User: What is the target?

Advisor: It is a microsporidian protein with a ribosomal eL8/eL30/eS12/Gadd45 domain, and the sequence may cover only that domain. Every structure and effect described here is computed, with no binding measurements behind it.

User: The target sequence is: MAKKNTKETAFEDKLPLAIQTGDVLFGFKECIKSLMNQRCKMIVVSGNFPPLKRKMLEYYAYLNNNVPLYFFNGTNNDLARSCDKFYRVGVLSIIDDGEADLIPAEAA

The starting binder, a 112-residue nanobody numbered sequentially, is: EVQLVESGGGLVQAGGSLRLSCVASGIDSELYQMAWYRQPPGNERDWVATISFDYINYADSVKGRFTVSRDNAKNTLYLQMNSLEPEDTATYYCWDLNRLIWGQGTLVTVSS

Computed backbone of the complex, before any changes:
């Protein structure tokens, strides 16, 4: 479901910067692996991601350092556009948000 | 423009409870994905809890003692803090994950 295309989605507007300057993995399998080996800082999930797989992501995130899930305001096609990808993106794992500051740093 | 204002902080004895509120104003849509952070005196800002719709997670240090909830009709995020310890002394901030904005903070002091 596509929501308002306003400035109120600053996270989503900065996602390309995180991909360009940070470390991001794409796909359900890669996200699960990143959660299990404790690399994942945040999961980004499209609005039309299959509900059973979403529940699996929630479960693995809970078990592995309580990683937060960000529910993208749009479809896998919209998320792909935000990521500047030629293929659909249903889910991605942020290992390092780079210069985007999507995940507040704890160190000064 | 969007603003987040925390309230409910204060001085409390160890073992006590406080309920913090974070009220959002100037937004066109509901609060969606929010978090609580805290900054102990002289230290870095630490993550406390995140709420993404019905998915909620907590830092290990507060699990079982703190509860996040929200009232979307009032654009308000809550943090119920029970069994407070002196180590919980900090300025508490709410963080809007969608809009990448911070509140101004509310001070919680837990005396032993």
């Amino acid at each position: 479901m596509a929501k308002k295309n306003t400035k109120e989605t600053a996270f989503e507007d900065k996602l390309p910067l995180a991909i360009q300057t940070g470390d991001v993995l794409f796909g359900f399998k890669e996200c699960i692996k990143s959660l299990m080996n404790q690399r994942c800082k945040m999961i980004v999930v499209s609005g039309n991601f299959p509900p059973l797989k979403r529940k699996m992501l929630e479960y693995y995130a809970y078990l592995n350092n309580n990683v937060p899930l960000y529910f993208f305001n749009g479809t896998n096609n919209d998320l792909a556009r935000s990521c500047d990808k030629f293929y659909r993106v249903g889910v991605l794992s942020i290992i390092d948000d780079g210069e985007a500051d999507l995940i507040p740093a704890e160190a000064a | 423009e969007v603003q987040l204002v925390e309230s409910g902080g204060g001085l409390v004895q160890a073992g006590g409870s406080l309920r913090l509120s974070c009220v959002a104003s100037g937004i066109d849509s509901e609060l969606y994905q929010m978090a609580w952070y805290r900054q102990p005196p002289g230290n870095e800002r630490d993550w406390v809890a995140t709420i993404s719709f019905d998915y909620i997670n907590y830092a290990d240090s507060v699990k079982g003692r703190f509860t996040v909830s929200r009232d979307n009709a009032k654009n308000t995020l809550y943090l119920q803090m029970n069994s407070l310890e002196p180590e919980d002394t900090a300025t508490y901030y709410c963080w809007d994950l969608n809009r990448l904005i911070w509140g101004q903070g509310t001070l919680v002091t837990v005396s032993s």

Where is the site?

Advisor: It includes the target's strand residues M42 and L69 to F71, helical A10, F11, K14 and E58, and the loops around N66 and P104.

User: The first mutant is F53->V/Y55->N/Y58->R/L100->F. In CDR2, F53 touches the target's F71; Y55 touches its E58, P68, L69 and F71 and hydrogen-bonds to the V67 backbone; Y58's backbone bonds to N66. In CDR3, L100 nestles among the target's A10, F11, K14 and L102. Is this worth synthesizing for tighter binding?

Advisor: No, it is predicted to bind far worse, with no reliable pose. Shrinking two aromatics may uncover the target's F71, but no mutation is isolated.

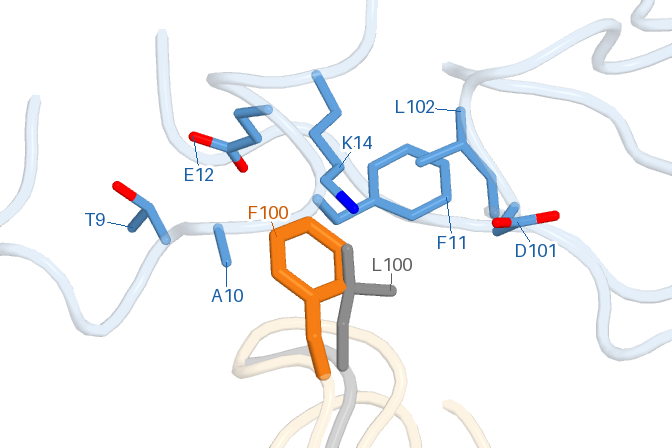
L100->F near the target's A10, F11 and L102, with the old side chain gray, the new one orange and target residues blue. Dashes in these pictures mark polar contacts in a single prediction; only those that persist from model to model count as bonds in the text.

User: L97, in CDR3, rests on the target's Y70. Would ordering L97->I give me a better binder?

Advisor: No, a much worse one in the prediction, with no settled placement. Isoleucine is equally hydrophobic but branches next to the backbone, which may spoil the fit against Y70.

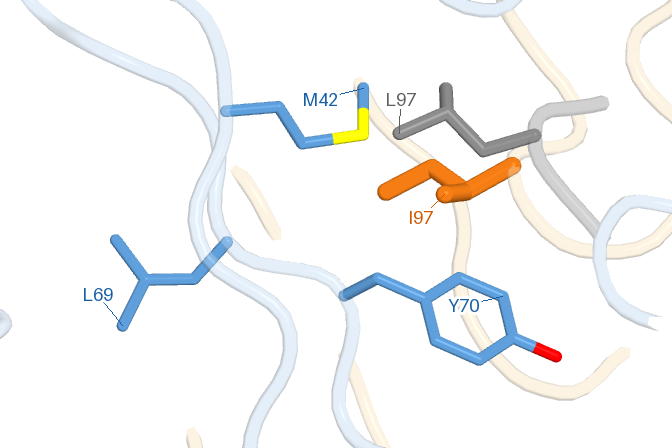
L97->I beside the target's M42, L69 and Y70.

User: In CDR1, I27 grazes the target's E8, D28 touches its K4 while lying near the like-charged E8, and S29 hydrogen-bonds to E8. Is I27->S/D28->N/S29->V/L100->I positive, negative or null for affinity?

Advisor: Strongly negative, as modelled, and no convincing complex forms. Valine lacks serine's hydroxyl and isoleucine reshapes position 100; either could outweigh any relief of charge repulsion.

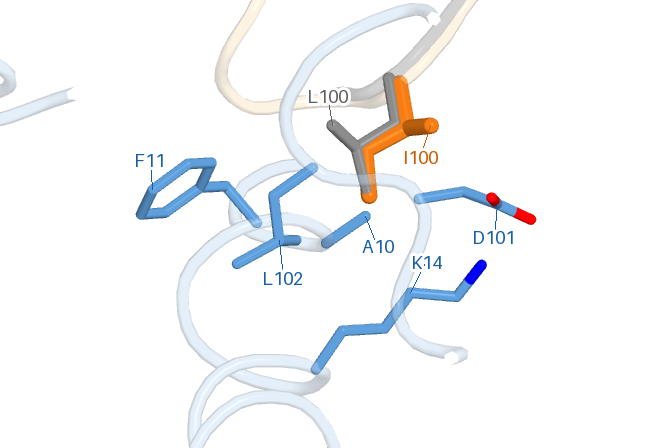
L100->I among the target's A10, F11, K14 and L102.

User: N57, in CDR2, touches the target's N66 and hydrogen-bonds to the backbone of N66 and V67. With N57->T, is binding up, down or flat?

Advisor: Up, by prediction, so this mutant becomes the parent. Threonine loses those bonds and only brushes N66, so the contacts do not explain the gain. Its preference for strand conformations might help.

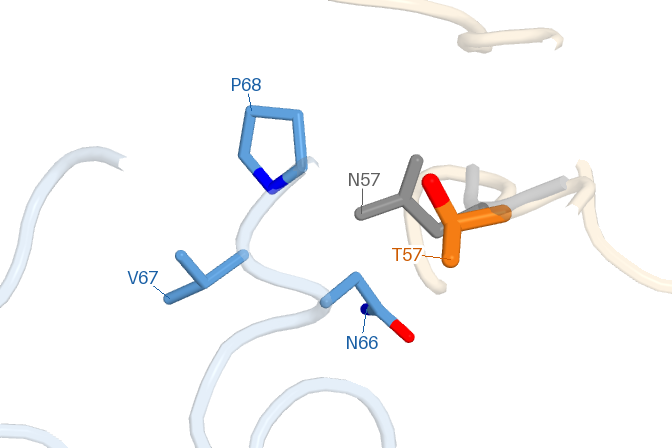
N57->T next to the target's N66, V67 and P68.

User: N98, in CDR3, pairs backbone to backbone with the target's A10 and F11, and both touches and hydrogen-bonds to its Y70. Would Y55->F/Y58->M/N98->K/L100->F leave the nanobody with a stronger hold on the target or a weaker one?

Advisor: A much weaker one, the predictions say, with no trustworthy pose. Phenylalanine lacks Y55's hydroxyl and lysine adds a long, charged chain near the target's Y70, though the blame cannot be divided.

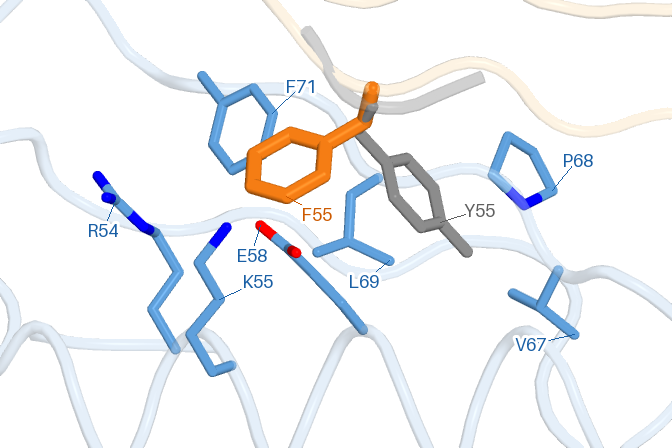
Y55->F near the target's E58, V67, P68 and F71.

User: Does binding survive L100->F alone, replacing the leucine held by the target's A10, F11, K14 and L102?

Advisor: No, predicted binding weakens sharply and the placement becomes uncertain. The pocket probably suits leucine's shape better than a rigid ring. This mutation could by itself account for the earlier losses that include it.

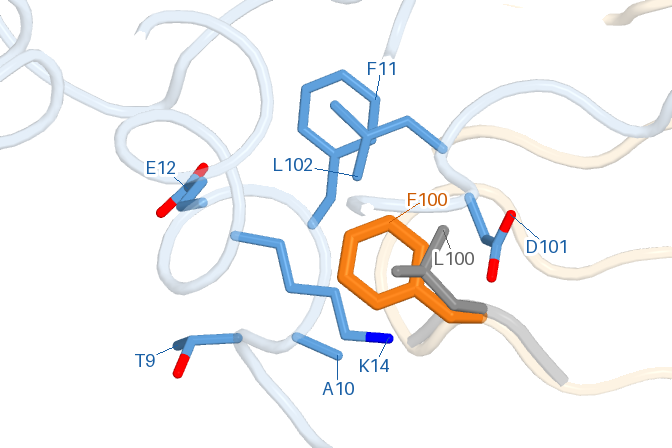
L100->F among the target's A10, F11, K14 and L102.

User: With T57 in the parent, L97 still lies against the target's Y70. Is L97->I worth making on this background?

Advisor: No, it is again expected to bind far worse, without a dependable pose. The same result on both parents suggests a local problem of shape.

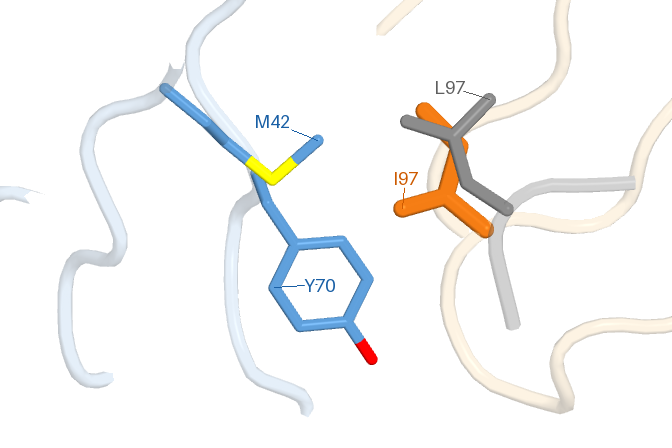
L97->I with the target's M42 and Y70.

User: D28 now touches the target's E8 and bonds to it through the backbone, while Y55 spans the target's E58 to F71 patch. Would D28->E/Y55->H give me a better binder?

Advisor: No, a worse one is predicted. E28 keeps the same contacts, but H55 retains only the target's F71. The binder's D60 gains the target's Y62 and S29 gains a backbone bond to E8, while Y58 loses its bond to N66 and N98 its packing on Y70. The smaller, more polar histidine is the likelier cause.

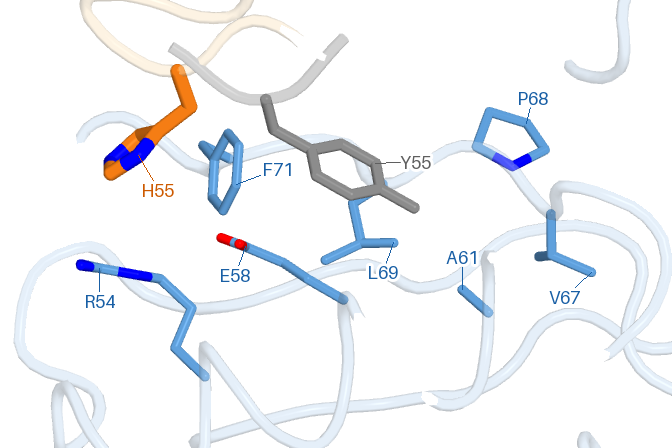
Y55->H near the target's E58, P68, L69 and F71.

User: Y55 bonds to the target's V67 backbone, T57 skims its N66, N98 meets its Y70 and L100 fills the pocket by F11. What sign does Y55->F/T57->N/N98->R/L100->F have for affinity?

Advisor: Negative, heavily so in the prediction, with no credible docking. Since L100->F is so damaging alone, this says little about the other mutations.

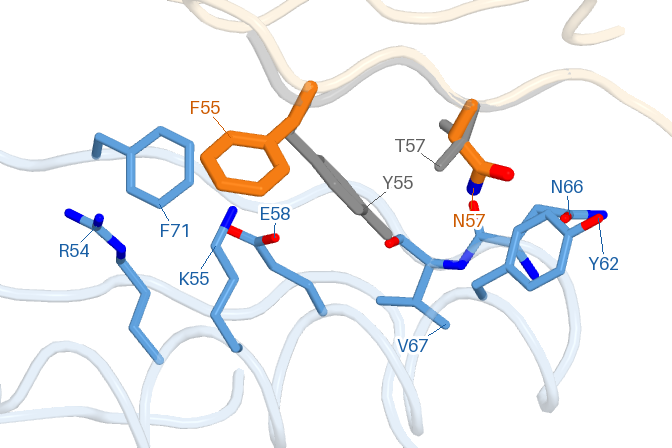
Y55->F/T57->N near the target's E58, N66, V67 and F71.

User: S52, in CDR2, hydrogen-bonds to the target's L69 backbone and touches its F71; L100 is in its usual pocket. Up, down or flat for S52->G/L100->I?

Advisor: Far down, as computed, and the pose is unresolved. Glycine removes a hydroxyl and may loosen the loop, while isoleucine may fit the pocket poorly. Neither is tested alone.

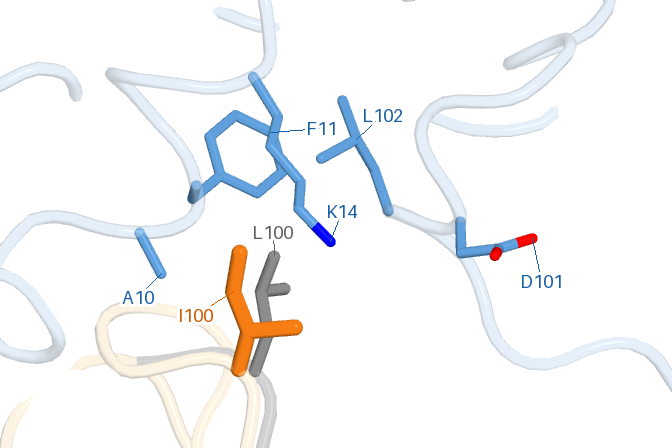
L100->I near the target's A10, F11 and L102.

User: I27 and T57 make only glancing contact with the target's E8 and N66, respectively. Would I27->Y/T57->H help or hurt?

Advisor: It is predicted to hurt badly, giving no reliable complex. Such light contacts do not explain the loss, though the larger rings might crowd the interface or disturb the loops.

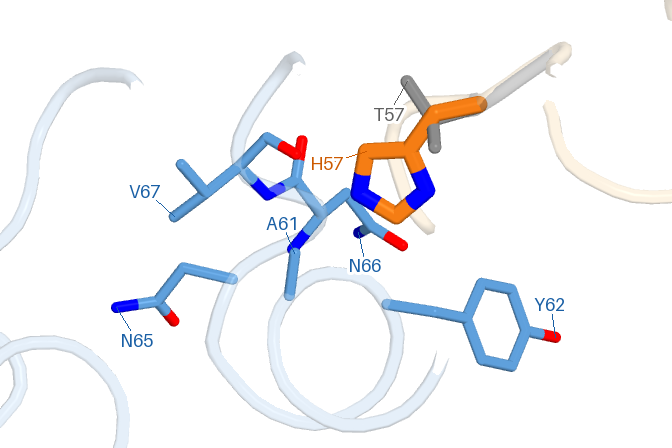
T57->H beside the target's Y62, N65 and N66.

User: E30, in CDR1, has no lasting contact, and T57 hardly reaches the target's N66. L97 and N98 touch its Y70, with N98 also pairing with A10 and F11. Does binding survive E30->D/T57->N/L97->F/N98->E intact?

Advisor: Yes, and it is predicted to improve, making this the parent. F97 reaches the target's M42 as well as Y70, E98 keeps backbone pairing with F11, and D30 and N57 make no stable contact. The pose shifts: the binder's Y32 gains the target's F71 and N73, while S29 and S52 lose hydrogen bonds and Q33 stops packing on F71. Broader hydrophobic coverage by F97 is a plausible contributor, but it is not isolated.

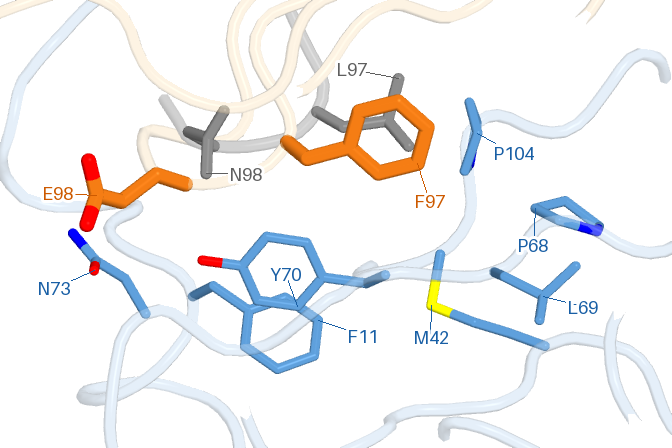
L97->F/N98->E near the target's F11, M42 and Y70.

User: Y32 now touches the target's F71 and N73 and bonds to the F71 backbone. D54 forms a salt bridge with the target's R54, Y55 touches its E58 and F71, and F97 covers its M42 and Y70. Is Y32->A/D54->F/Y55->Q/F97->V worth synthesizing?

Advisor: No, the expected binding is far worse, with no clear placement. Three aromatics and a salt bridge disappear together, which probably removes too much support.

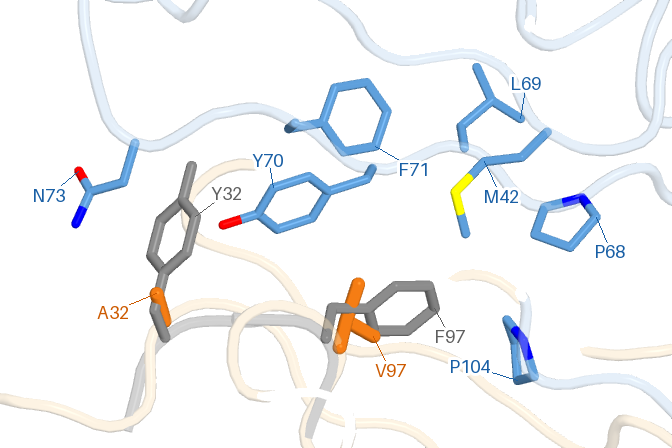
Y32->A/F97->V near the target's M42, Y70, F71 and N73.

User: In this parent, L100 touches the target's A10, F11 and L102. Would ordering L100->F get me something better now?

Advisor: No, something predicted to be much worse, again lacking a firm pose. Even after the shift, the pocket seems unsuited to a ring.

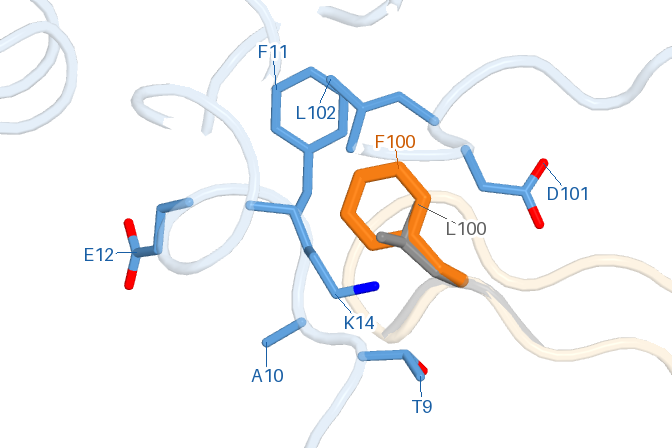
L100->F beside the target's A10, F11 and L102.

User: D54 holds the target's R54 by a salt bridge and a backbone bond, and E98 pairs with its F11 backbone. Is D54->A/E98->G positive, negative or null?

Advisor: Its predicted effect is strongly negative, and no pose is convincing. Alanine cannot form the salt bridge. Glycine can still pair through its backbone, but may make CDR3 too flexible. Either could be responsible.

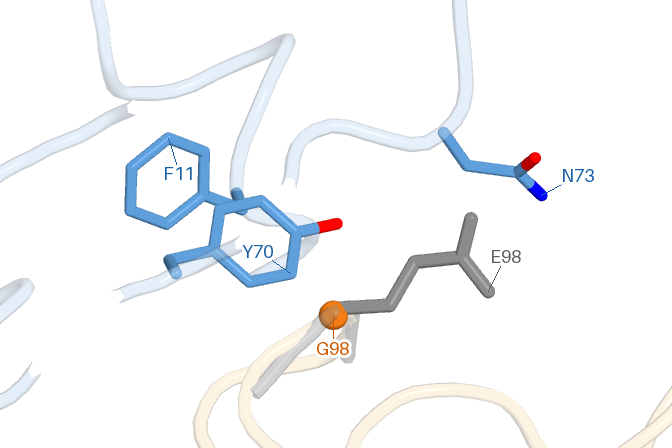
E98->G near the target's F11, Y70 and N73.

User: Q33, in CDR1, rests on the target's Y70 and hydrogen-bonds to its L69 and F71 backbone. Which way does Q33->D move binding?

Advisor: Steeply down in the prediction, with the placement in doubt. Aspartate is shorter and lacks glutamine's amide donor, so it probably brings an unsatisfied charge against the strand's edge.

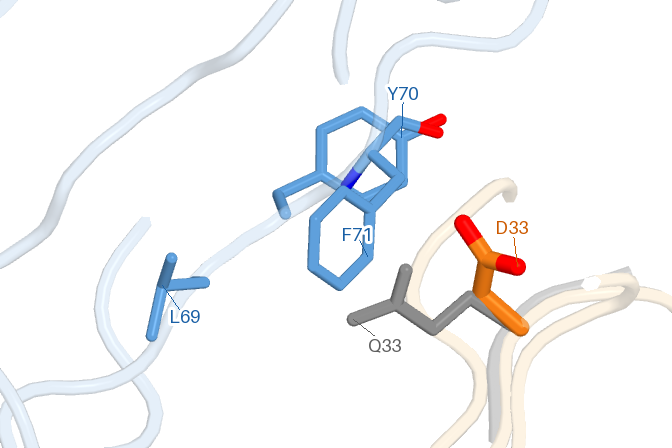
Q33->D facing the target's L69, Y70 and F71.

User: Y32 sits against the target's F71 and N73, while N57 has no persistent contact. Would Y32->W/N57->T be better or worse?

Advisor: Better, as modelled, and it becomes the parent. W32 makes no steady contact, while T57 touches the target's N66. The pose shifts: Q33 and S52 pack on the target's F71, S52 replaces Q33 in bonding to the L69 backbone, and D54 loses its salt bridge. N57->T helps alone earlier, so it may contribute here; the part played by tryptophan is unclear.

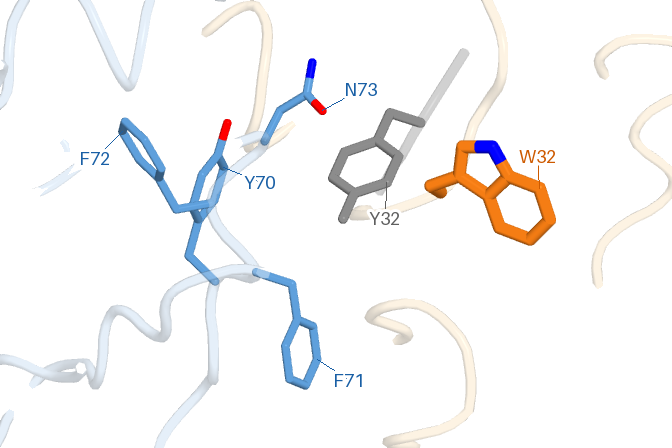
Y32->W near the target's Y70, F71 and N73.

User: Y55 again touches the target's E58, P68, L69 and F71 and bonds to its V67 backbone, and L100 occupies the pocket by F11. Does binding survive Y55->F/L100->Y?

Advisor: No, computed binding drops greatly, with no dependable complex. Tyrosine probably fits the pocket as poorly as phenylalanine, so the cost of losing Y55's hydroxyl remains unknown.

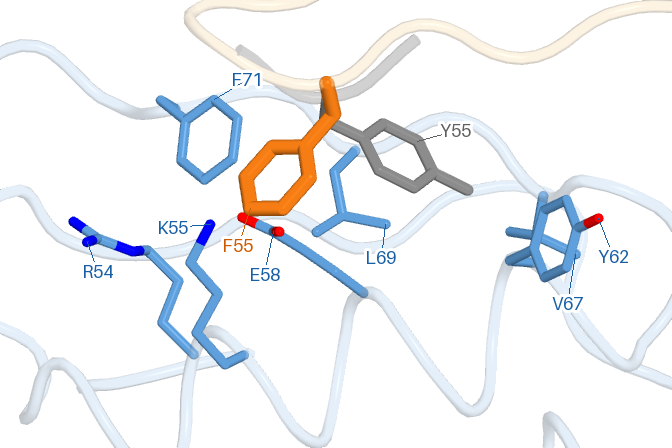
Y55->F beside the target's E58, V67, L69 and F71.

User: S52 bonds to the target's L69 backbone, T57 and Y58 meet its N66, and F97 lies on its M42 and Y70. Is S52->K/T57->Y/Y58->F/F97->W worth making?

Advisor: No, it is predicted to bind far worse and finds no secure pose. Three positions grow larger, so crowding is a reasonable guess, though no single mutation can be blamed.

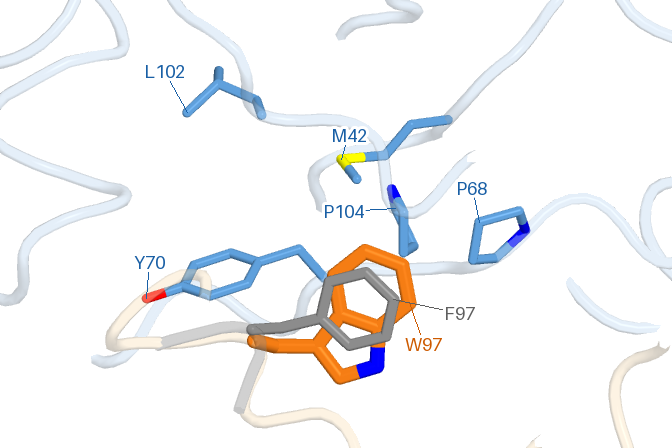
F97->W near the target's M42, Y70 and P104.

User: Which design is best overall?

Advisor: The current parent, which differs from the start by E30->D/Y32->W/N57->T/L97->F/N98->E. It is predicted to bind far better than the start, with a confidently modelled interface.

Its sequence is: EVQLVESGGGLVQAGGSLRLSCVASGIDSDLWQMAWYRQPPGNERDWVATISFDYITYADSVKGRFTVSRDNAKNTLYLQMNSLEPEDTATYYCWDFERLIWGQGTLVTVSS

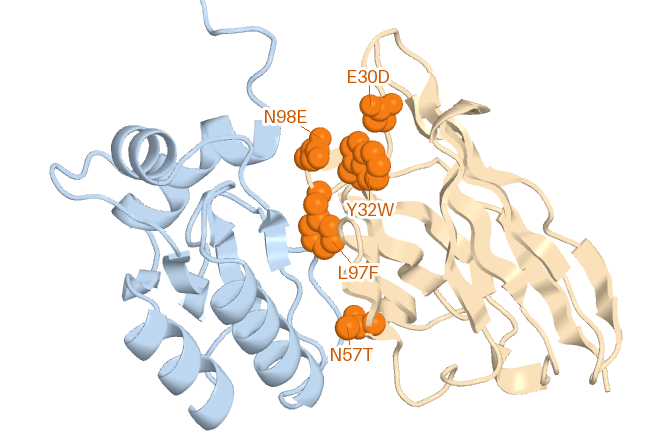
The final complex, with the target pale blue, the binder pale orange and the changed side chains as orange spheres.

User: What does this target want from a binder?

Advisor: The predictions favor close complementarity along the target's P68 to F71 stretch. The binder's Q33 and S52 offer neutral hydrogen-bonding groups to its backbone, F53 and Y55 offer aromatic surfaces to F71, and F97 covers M42 and Y70. Position 98, glutamate in the best design, pairs through its backbone with the target's A10 and F11, while leucine at 100 fills the neighboring pocket. Compact threonine is favored at 57, beside the target's N66. The binder's Y37, W95 and W102 surround the target's P104, although none is varied here.

The clearest things to avoid are isoleucine at 97, phenylalanine at 100 and aspartate at 33, each predicted to be very damaging alone. Replacing S52 or Y55, or placing a ring at 57, also looks unfavorable, but that evidence comes only from combined mutations.